A binder for this site had to cover the exposed side of a β-sheet and the flank of a neighboring helix, where aromatic and aliphatic side chains lay among charged ones. The chemical problem was to bury the nonpolar surface while leaving charges and backbone groups with partners or access to water. The target was a HicB-like antitoxin domain-containing protein from the Microgenomates group, and the binder was a nanobody. All structures and binding effects were computed, not measured, and may be mistaken.

Target sequence: MSKTPPRLTDKFQIQKKRVILDTMKTNILKYNVIIKKEDKYFVAYVPTLGISDFGKSLEEAKKNVKAAITVHVEGLIKTKSEVPPPDNEDFYISQAEITINKNPKFAY

Starting nanobody: QVQLQESGGGLVQPGGSLRLSCAASGTGFALKVMGWYRQAPGKERELVASISGLLRIKYAESVEGRFTISRDNVKNTLYLQMNSLKPEDTAMYYCRDLVEGSWGQGTQVTVSS

Predicted complex (target, then binder):
Amino acid sequence: MSKTPPRLTDKFQIQKKRVILDTMKTNILKYNVIIKKEDKYFVAYVPTLGISDFGKSLEEAKKNVKAAITVHVEGLIKTKSEVPPPDNEDFYISQAEITINKNPKFAY
Amino acid sequence: QVQLQESGGGLVQPGGSLRLSCAASGTGFALKVMGWYRQAPGKERELVASISGLLRIKYAESVEGRFTISRDNVKNTLYLQMNSLKPEDTAMYYCRDLVEGSWGQGTQVTVSS
Repeated sequence: MSKTPPRLTDKFQIQKKRVILDTMKTNILKYNVIIKKEDKYFVAYVPTLGISDFGKSLEEAKKNVKAAITVHVEGLIKTKSEVPPPDNEDFYISQAEITINKNPKFAY
Repeated sequence: QVQLQESGGGLVQPGGSLRLSCAASGTGFALKVMGWYRQAPGKERELVASISGLLRIKYAESVEGRFTISRDNVKNTLYLQMNSLKPEDTAMYYCRDLVEGSWGQGTQVTVSS
């Protein structure tokens, strides 16, 4: 698939377009978030980044951890550090209930 | 895996002060919600204070205004400055990564009236 060459020979207009595109570039990154209730608060954890945050509600914890992800990733970009790749694949968590007839010794 | 070691507990008179420290090893300390928990004899454990990597802080109502949580991300150390201590603050104090569930050995704080 060939792209029609630009008819613009004005270096100023071409340079201006490149600057505008660079300043308007966006990237959408997805990271999985696991949330658990701890006492009366919700703790949100991002396994891929090792980030956590909390809130008084599920939605507040989601909002707060999103802010933490953003600050961290932007910091990595600013320092030219590697950014852990986003979680692009579907991810599912569930619980499995089992019944056993023995008394287990739990690892703590 | 983050390993946590508490210190700074002891015996203090009512109205006194103590500063607890929690040395963390491993990676990612600066990104994590860290907290202090306490458990008094005959009571359930309770969250005393927590702090996020963005320095979002929450205190239990019973300690707000008297305790100050802080972190030093260079030394990977969590702190709890406890002022105006009351006998009701007597408990074993634990440092914890709020994501992980295991308890350390803790540090005892005893406020004798």

Residues were numbered sequentially along each chain, without an antibody numbering scheme. In the starting model, the binder's CDR1 made backbone hydrogen bonds to the target strand at S52, CDR2 reached from target F54 to the helix spanning N64 to H72, and CDR3 lay by target K36, V43 and Y45. Every mutation was made in the binder, and each mutant was compared with its parent, the best design up to that point.

The first mutant, I51V, shortened a CDR2 side chain that only grazed target F54. The modeled complex suggested that binding was essentially unchanged. Valine made the same marginal contact, so the missing methyl group probably had little role at the interface. The starting design remained the parent.

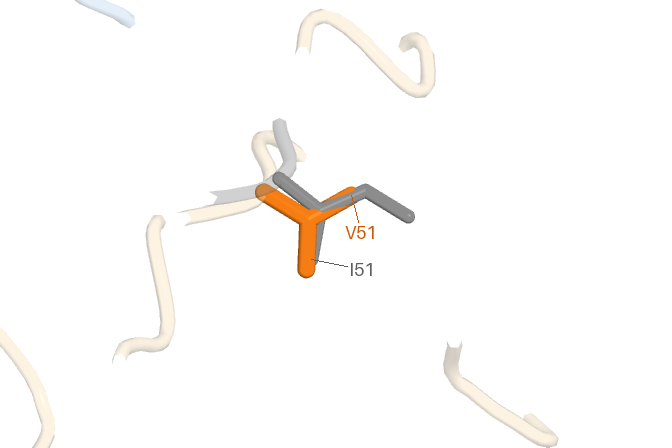
I51V, with no target residue near enough to draw; close-ups show the old side chain in gray, the new one in orange and target residues in blue. Dashes in these pictures mark polar contacts in a single prediction; the text follows the consensus of the predictions, so the two can differ.

L31I altered a CDR1 leucine that packed against target G50, I51 and H72 and shared a backbone hydrogen bond with target S52. The mutation was predicted to be detrimental to binding and was not kept. The mutant could not be placed reliably on the target, so its contacts were unknown. Isoleucine is similarly hydrophobic but branches at the β-carbon, which may have fitted poorly so near the paired backbones.

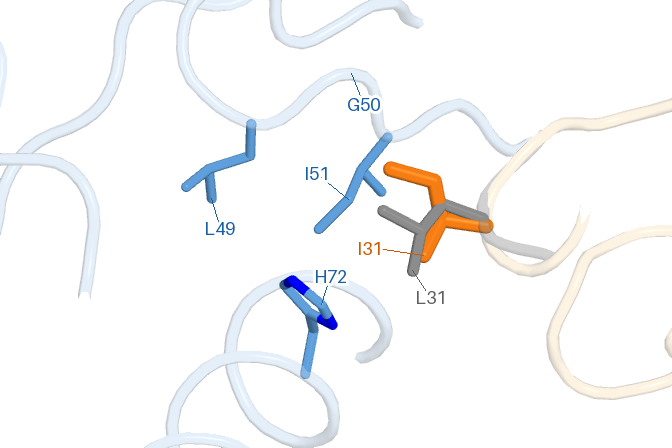
L31I, overlaid on the parent's pose, with target L49, G50, I51 and H72.

L31K replaced the same leucine, between the target's strand and H72, with a flexible cation. The computed outcome was a less stable complex, and leucine stayed. Again no dependable binding geometry emerged. A plausible cost was bringing a charge into a largely nonpolar niche.

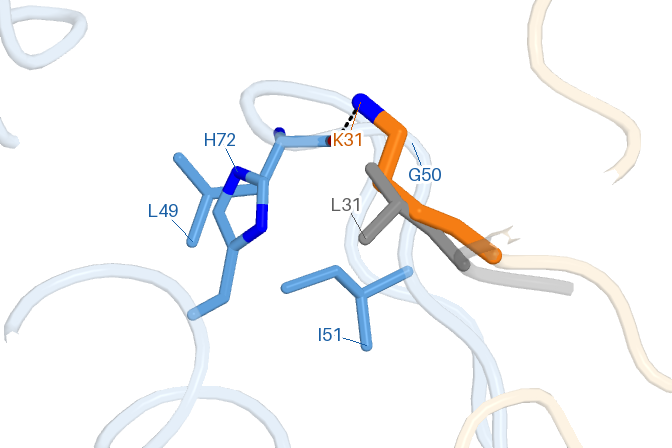
L31K beside target L49, G50, I51 and H72.

V33N changed a CDR1 valine that lay against target S52, D53 and F54 and hydrogen-bonded to that serine through its backbone. Modeling suggested looser binding than in the parent, which was retained. The mutant's position on the target was uncertain. Asparagine is polar and less inclined than valine to adopt a strand conformation, and either property could have disturbed this contact.

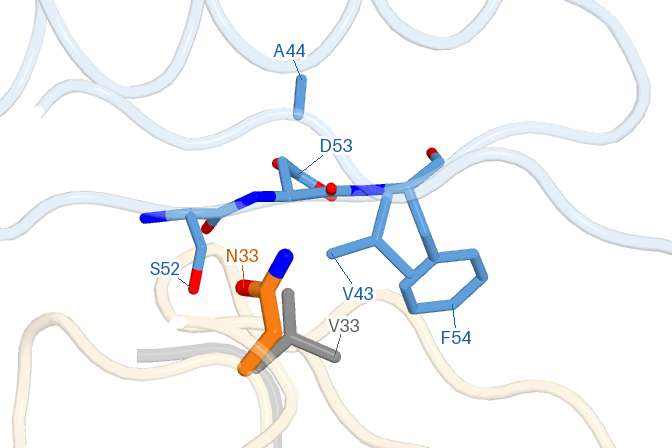
V33N, overlaid on the parent's pose, with target V43, A44, S52, D53 and F54.

R56K exchanged a CDR2 arginine that formed a salt bridge with target D53, hydrogen-bonded to N64 and packed against F54 and N64. The exchange was predicted to harm binding and was dropped. No well-defined pose was obtained. Positive charge alone appeared insufficient, perhaps because the broad guanidinium group could engage the target's strand and helix at once where lysine's single amine could not.

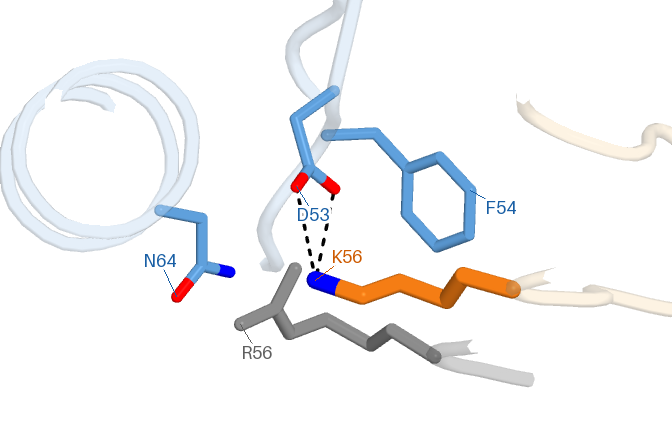
R56K with target D53, F54 and N64.

S50L enlarged a CDR2 serine that made only glancing contact with target F54. The predicted result was a much more stable complex, and this mutant became the parent. Leucine packed against target Y41 and F54, probably covering aromatic surface that serine had been too small and polar to bury. Elsewhere, binder L31 gained a backbone hydrogen bond to target S52, and binder V33 and L98 gained packing on target V43 and E38, respectively, although L98 lost its backbone bond to target K36.

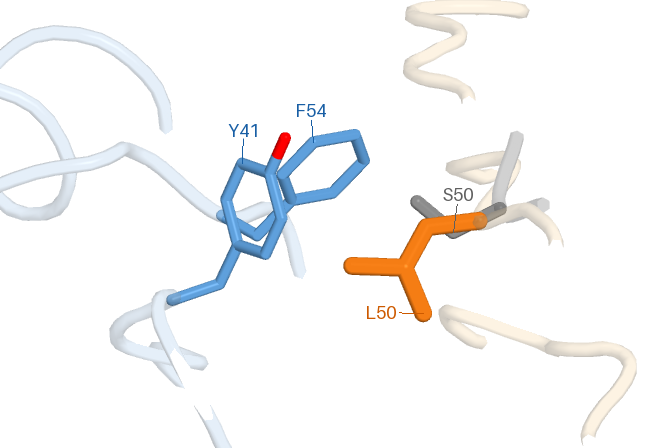
S50L with target Y41 and F54.

V99F placed an aromatic ring at a CDR3 position where valine rested on target Y45. The model indicated tighter binding, and the mutation was carried forward alongside S50L. Phenylalanine spread across target I34, K36, V43 and Y45, and its backbone hydrogen-bonded to K36. The wider coverage of the sheet was the likely benefit. Binder framework residues Y37 and L47 also picked up contacts with target E38 and D39, respectively, while binder L31, V33 and S52 each gave up some contact.

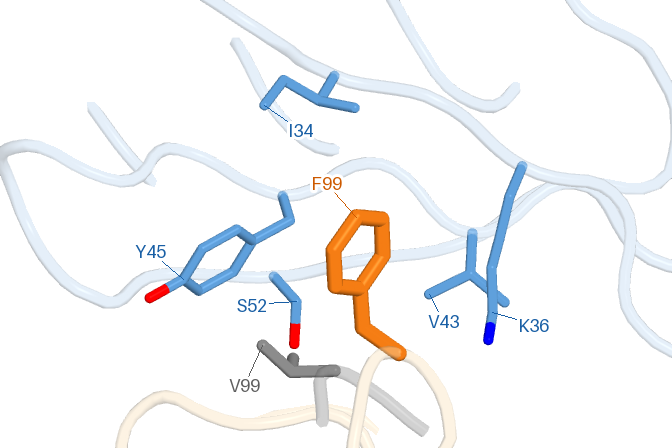
V99F with target I34, K36, V43, Y45 and S52.

G28S+R96I combined changes to a CDR1 glycine at the fringe of target G50 and a CDR3 arginine that paired with target E38 while lying near the like-charged K36. The pair was predicted to be unfavorable for binding and was discarded. Neither new residue kept a consistent contact with the target. Loss of the salt bridge or of glycine's flexibility might have contributed, but the two mutations could not be separated.

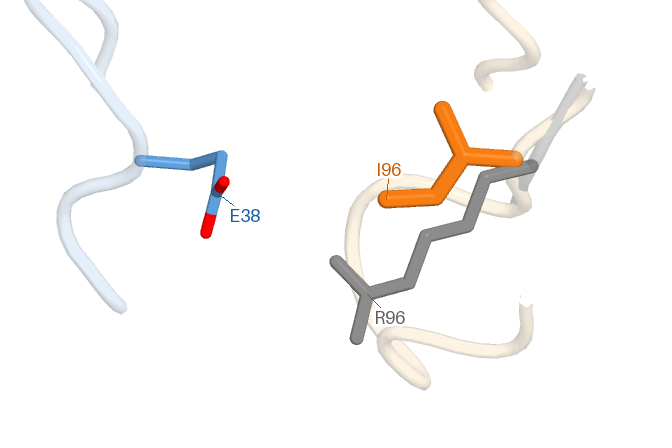
R96I, from the double mutant, with target E38.

K58Y replaced a CDR2 lysine that packed on target Y41 and F54, close to the positive charge of target K56. The computed complex was strongly destabilized, so the parent stood. Tyrosine touched the same aromatic residues and removed the apparent repulsion, but binder Y37 and L47 lost their packing on target E38 and D39. The rigid ring may have displaced that edge of the interface, although the contacts did not explain so large a penalty.

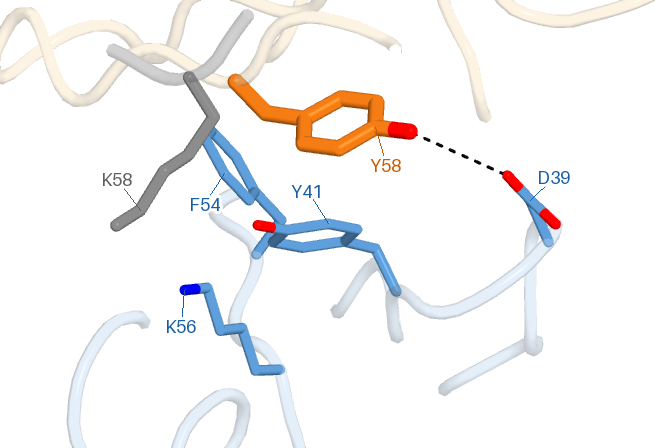
K58Y with target D39, Y41, F54 and K56.

A30R+G53F introduced large side chains in CDR1 and CDR2, at positions that had made no persistent target contact. The modeled complex suggested tighter binding, and both mutations joined S50L and V99F in the new parent. Binder R30 hydrogen-bonded to target H72, and binder F53 packed on A68, V71 and H72 of the target helix. Greater engagement of the helix probably accounted for the gain, though neither mutation could be credited alone. It came despite the loss of binder R96's salt bridge and binder Y37's packing, both with target E38.

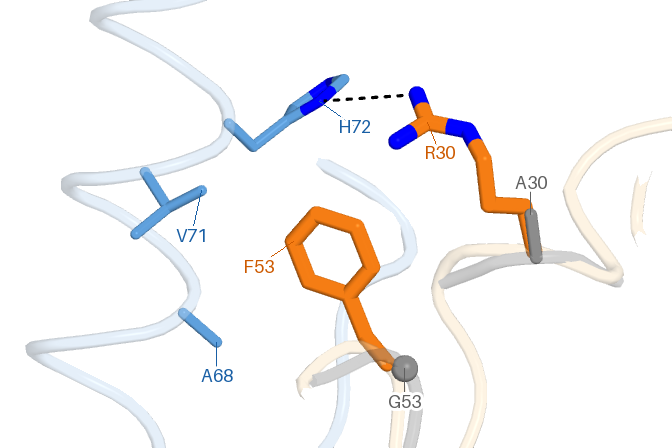
A30R+G53F with target A68, V71 and H72.

G28L+F53I changed the peripheral glycine near target G50 together with the phenylalanine covering target A68, V71 and H72. This combination was predicted to be detrimental and was not adopted. Binder L28 found no lasting contact, and binder I53 reached only A68. Binder R30 and R56 lost their hydrogen bonds to the helix, and binder L54 no longer packed on A68. Reduced helix coverage was a reasonable explanation, but a contribution from G28L could not be excluded.

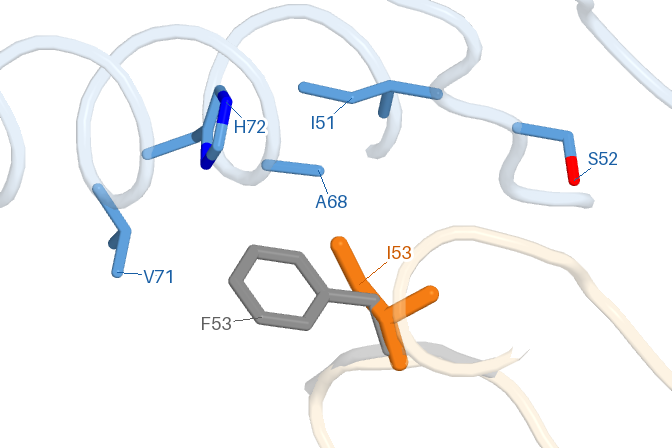
F53I, from the double mutant, with target I51, S52, A68, V71 and H72.

G28D put a negative charge at that same glycine, which skimmed target G50. The stability of the complex was predicted to stay about the same, and the parent was kept. Aspartate had no regular target partner. Binder R96 regained its salt bridge to target E38, while binder R30 lost its bond to target H72. Position 28 thus seemed not to require glycine, which pointed tentatively to R96I and F53I as the costs in their respective double mutants.

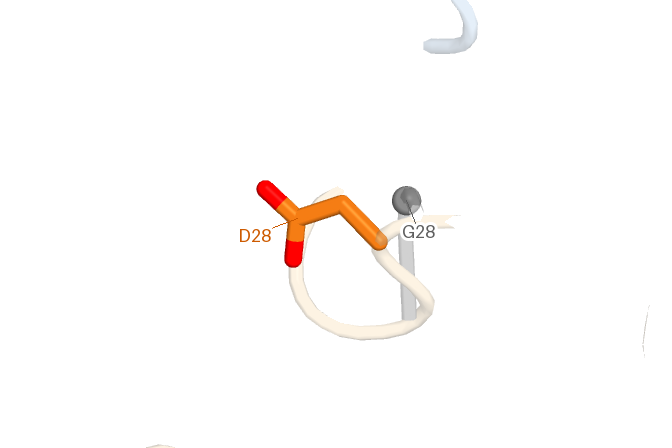
G28D, with no target residue close enough to be shown.

K58W put an indole in place of the lysine lying on target Y41 and F54. Modeling suggested weaker binding, and the mutation was rejected. Tryptophan packed on both rings and hydrogen-bonded to Y41, and binder R96 paired with target E38. However, binder Y37, L47 and L98 lost interactions with target E38 or D39. As with tyrosine, a good local fit may have come at the expense of neighboring contacts.

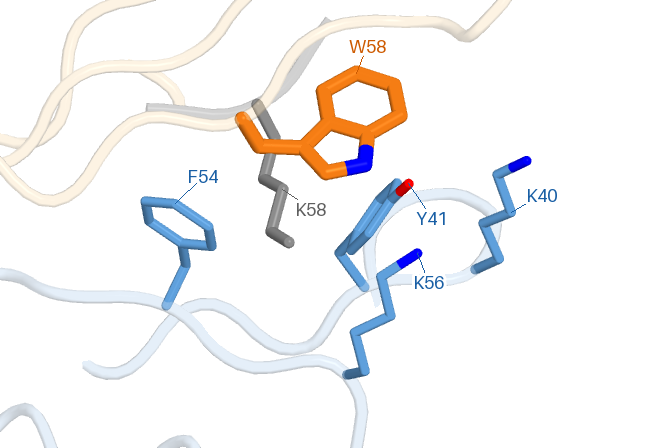
K58W with target K40, Y41, F54 and K56.

L54G removed a CDR2 side chain that packed against A67, A68 and V71 of the target helix. It was predicted to be highly detrimental to binding, and leucine was retained. Glycine made no sustained contact, and new interactions by binder S52, F53 and R96 did not compensate. The mutation probably uncovered a hydrophobic patch and may also have made the loop more flexible.

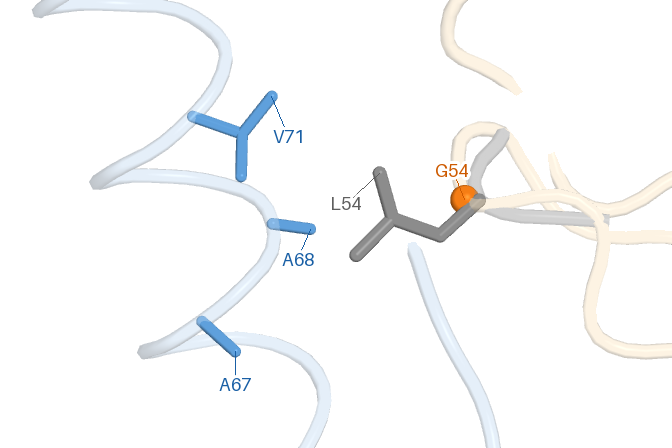
L54G with target A67, A68 and V71.

L31V shortened the leucine that sat on target G50, I51 and H72. The computed outcome was a destabilized complex, leaving the parent in place. Valine preserved the backbone bond to target S52 and the packing on target I51 and H72, but lost target G50; binder K32 instead hydrogen-bonded to that glycine's backbone. Together with the isoleucine and lysine mutants, this suggested a preference for a nonpolar side chain with leucine's reach and no β-branch.

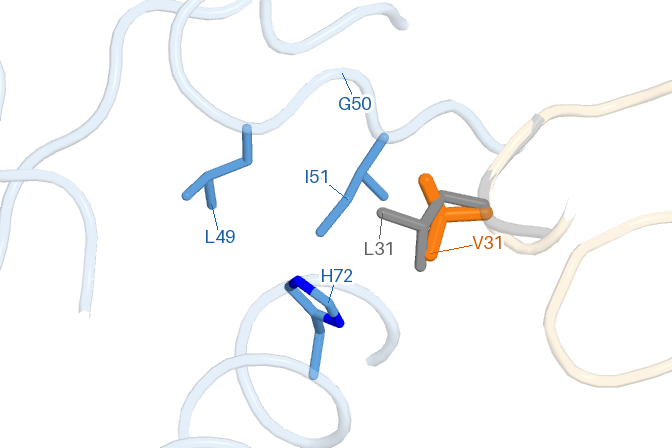
L31V with target L49, G50, I51 and H72.

F99W enlarged the CDR3 ring lying across target I34, K36, V43 and Y45. The model suggested no appreciable change in binding, so phenylalanine stayed. Tryptophan kept those contacts and the backbone bond to K36 and also reached target I35, while binder R96 paired with target E38. The patch seemed to have room for either ring, with phenylalanine already covering the useful part.

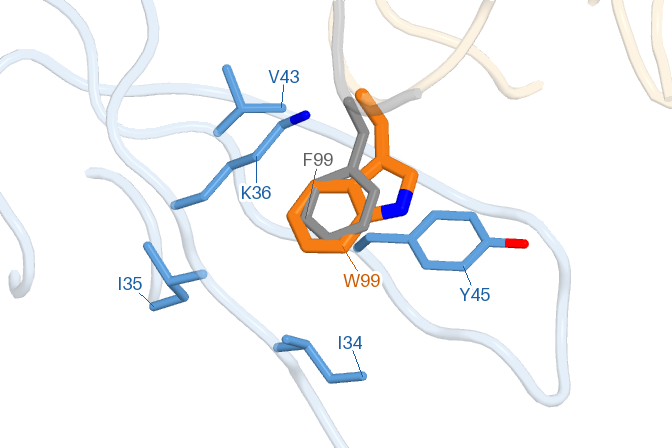
F99W with target I34, I35, K36, V43 and Y45.

K58L substituted a neutral aliphatic residue for the lysine that touched target Y41 and F54 near K56. It was predicted to impair binding and was not retained. Leucine packed on target F54 and K56 but no longer on Y41. Binder L31, Y37 and L47 lost contacts with target G50, E38 and D39, respectively. Every replacement at position 58 had broken the contact between binder L47 and target D39, suggesting that the long, flexible lysine best accommodated this edge of the interface despite the nearby like charge.

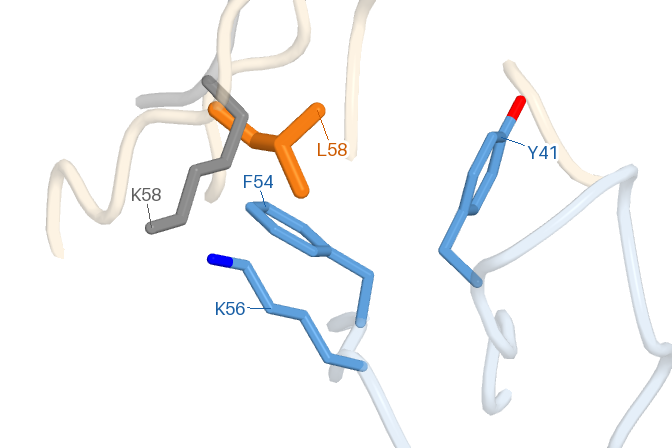
K58L with target Y41, F54 and K56.

The best design overall was A30R+S50L+G53F+V99F. It was predicted to bind far better than the starting nanobody, and its interface was modeled with confidence.

Final nanobody: QVQLQESGGGLVQPGGSLRLSCAASGTGFRLKVMGWYRQAPGKERELVALISFLLRIKYAESVEGRFTISRDNVKNTLYLQMNSLKPEDTAMYYCRDLFEGSWGQGTQVTVSS

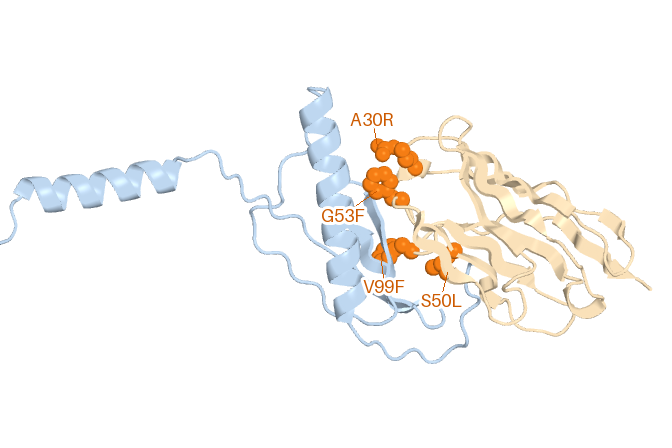
The final complex, with the target in pale blue, the binder in pale orange and side chains that differ from the start as orange spheres.

The predictions favored a binder that covered the target's nonpolar patches with well-fitted side chains. On the sheet, this meant leucine at binder position 50 against target Y41 and F54, and phenylalanine or tryptophan at binder position 99 over target I34, K36, V43 and Y45. On the helix, it meant binder L54, joined by F53 and R30, which were favored as a pair. Binder L31 and V33 held the strand around target S52, binder R56 linked target D53 and N64, and lysine was preferred at binder position 58.

The predictions disfavored β-branching or charge at binder position 31, asparagine at 33, removal of the side chain at 54, lysine at 56, and aromatic residues or leucine at 58. Little was gained by V51 or D28 in the binder, and the salt bridge from binder R96 to target E38 came and went without tracking predicted affinity. Added bulk was favored where it covered open nonpolar surface, but not where it merely replaced existing packing and disturbed its neighbors.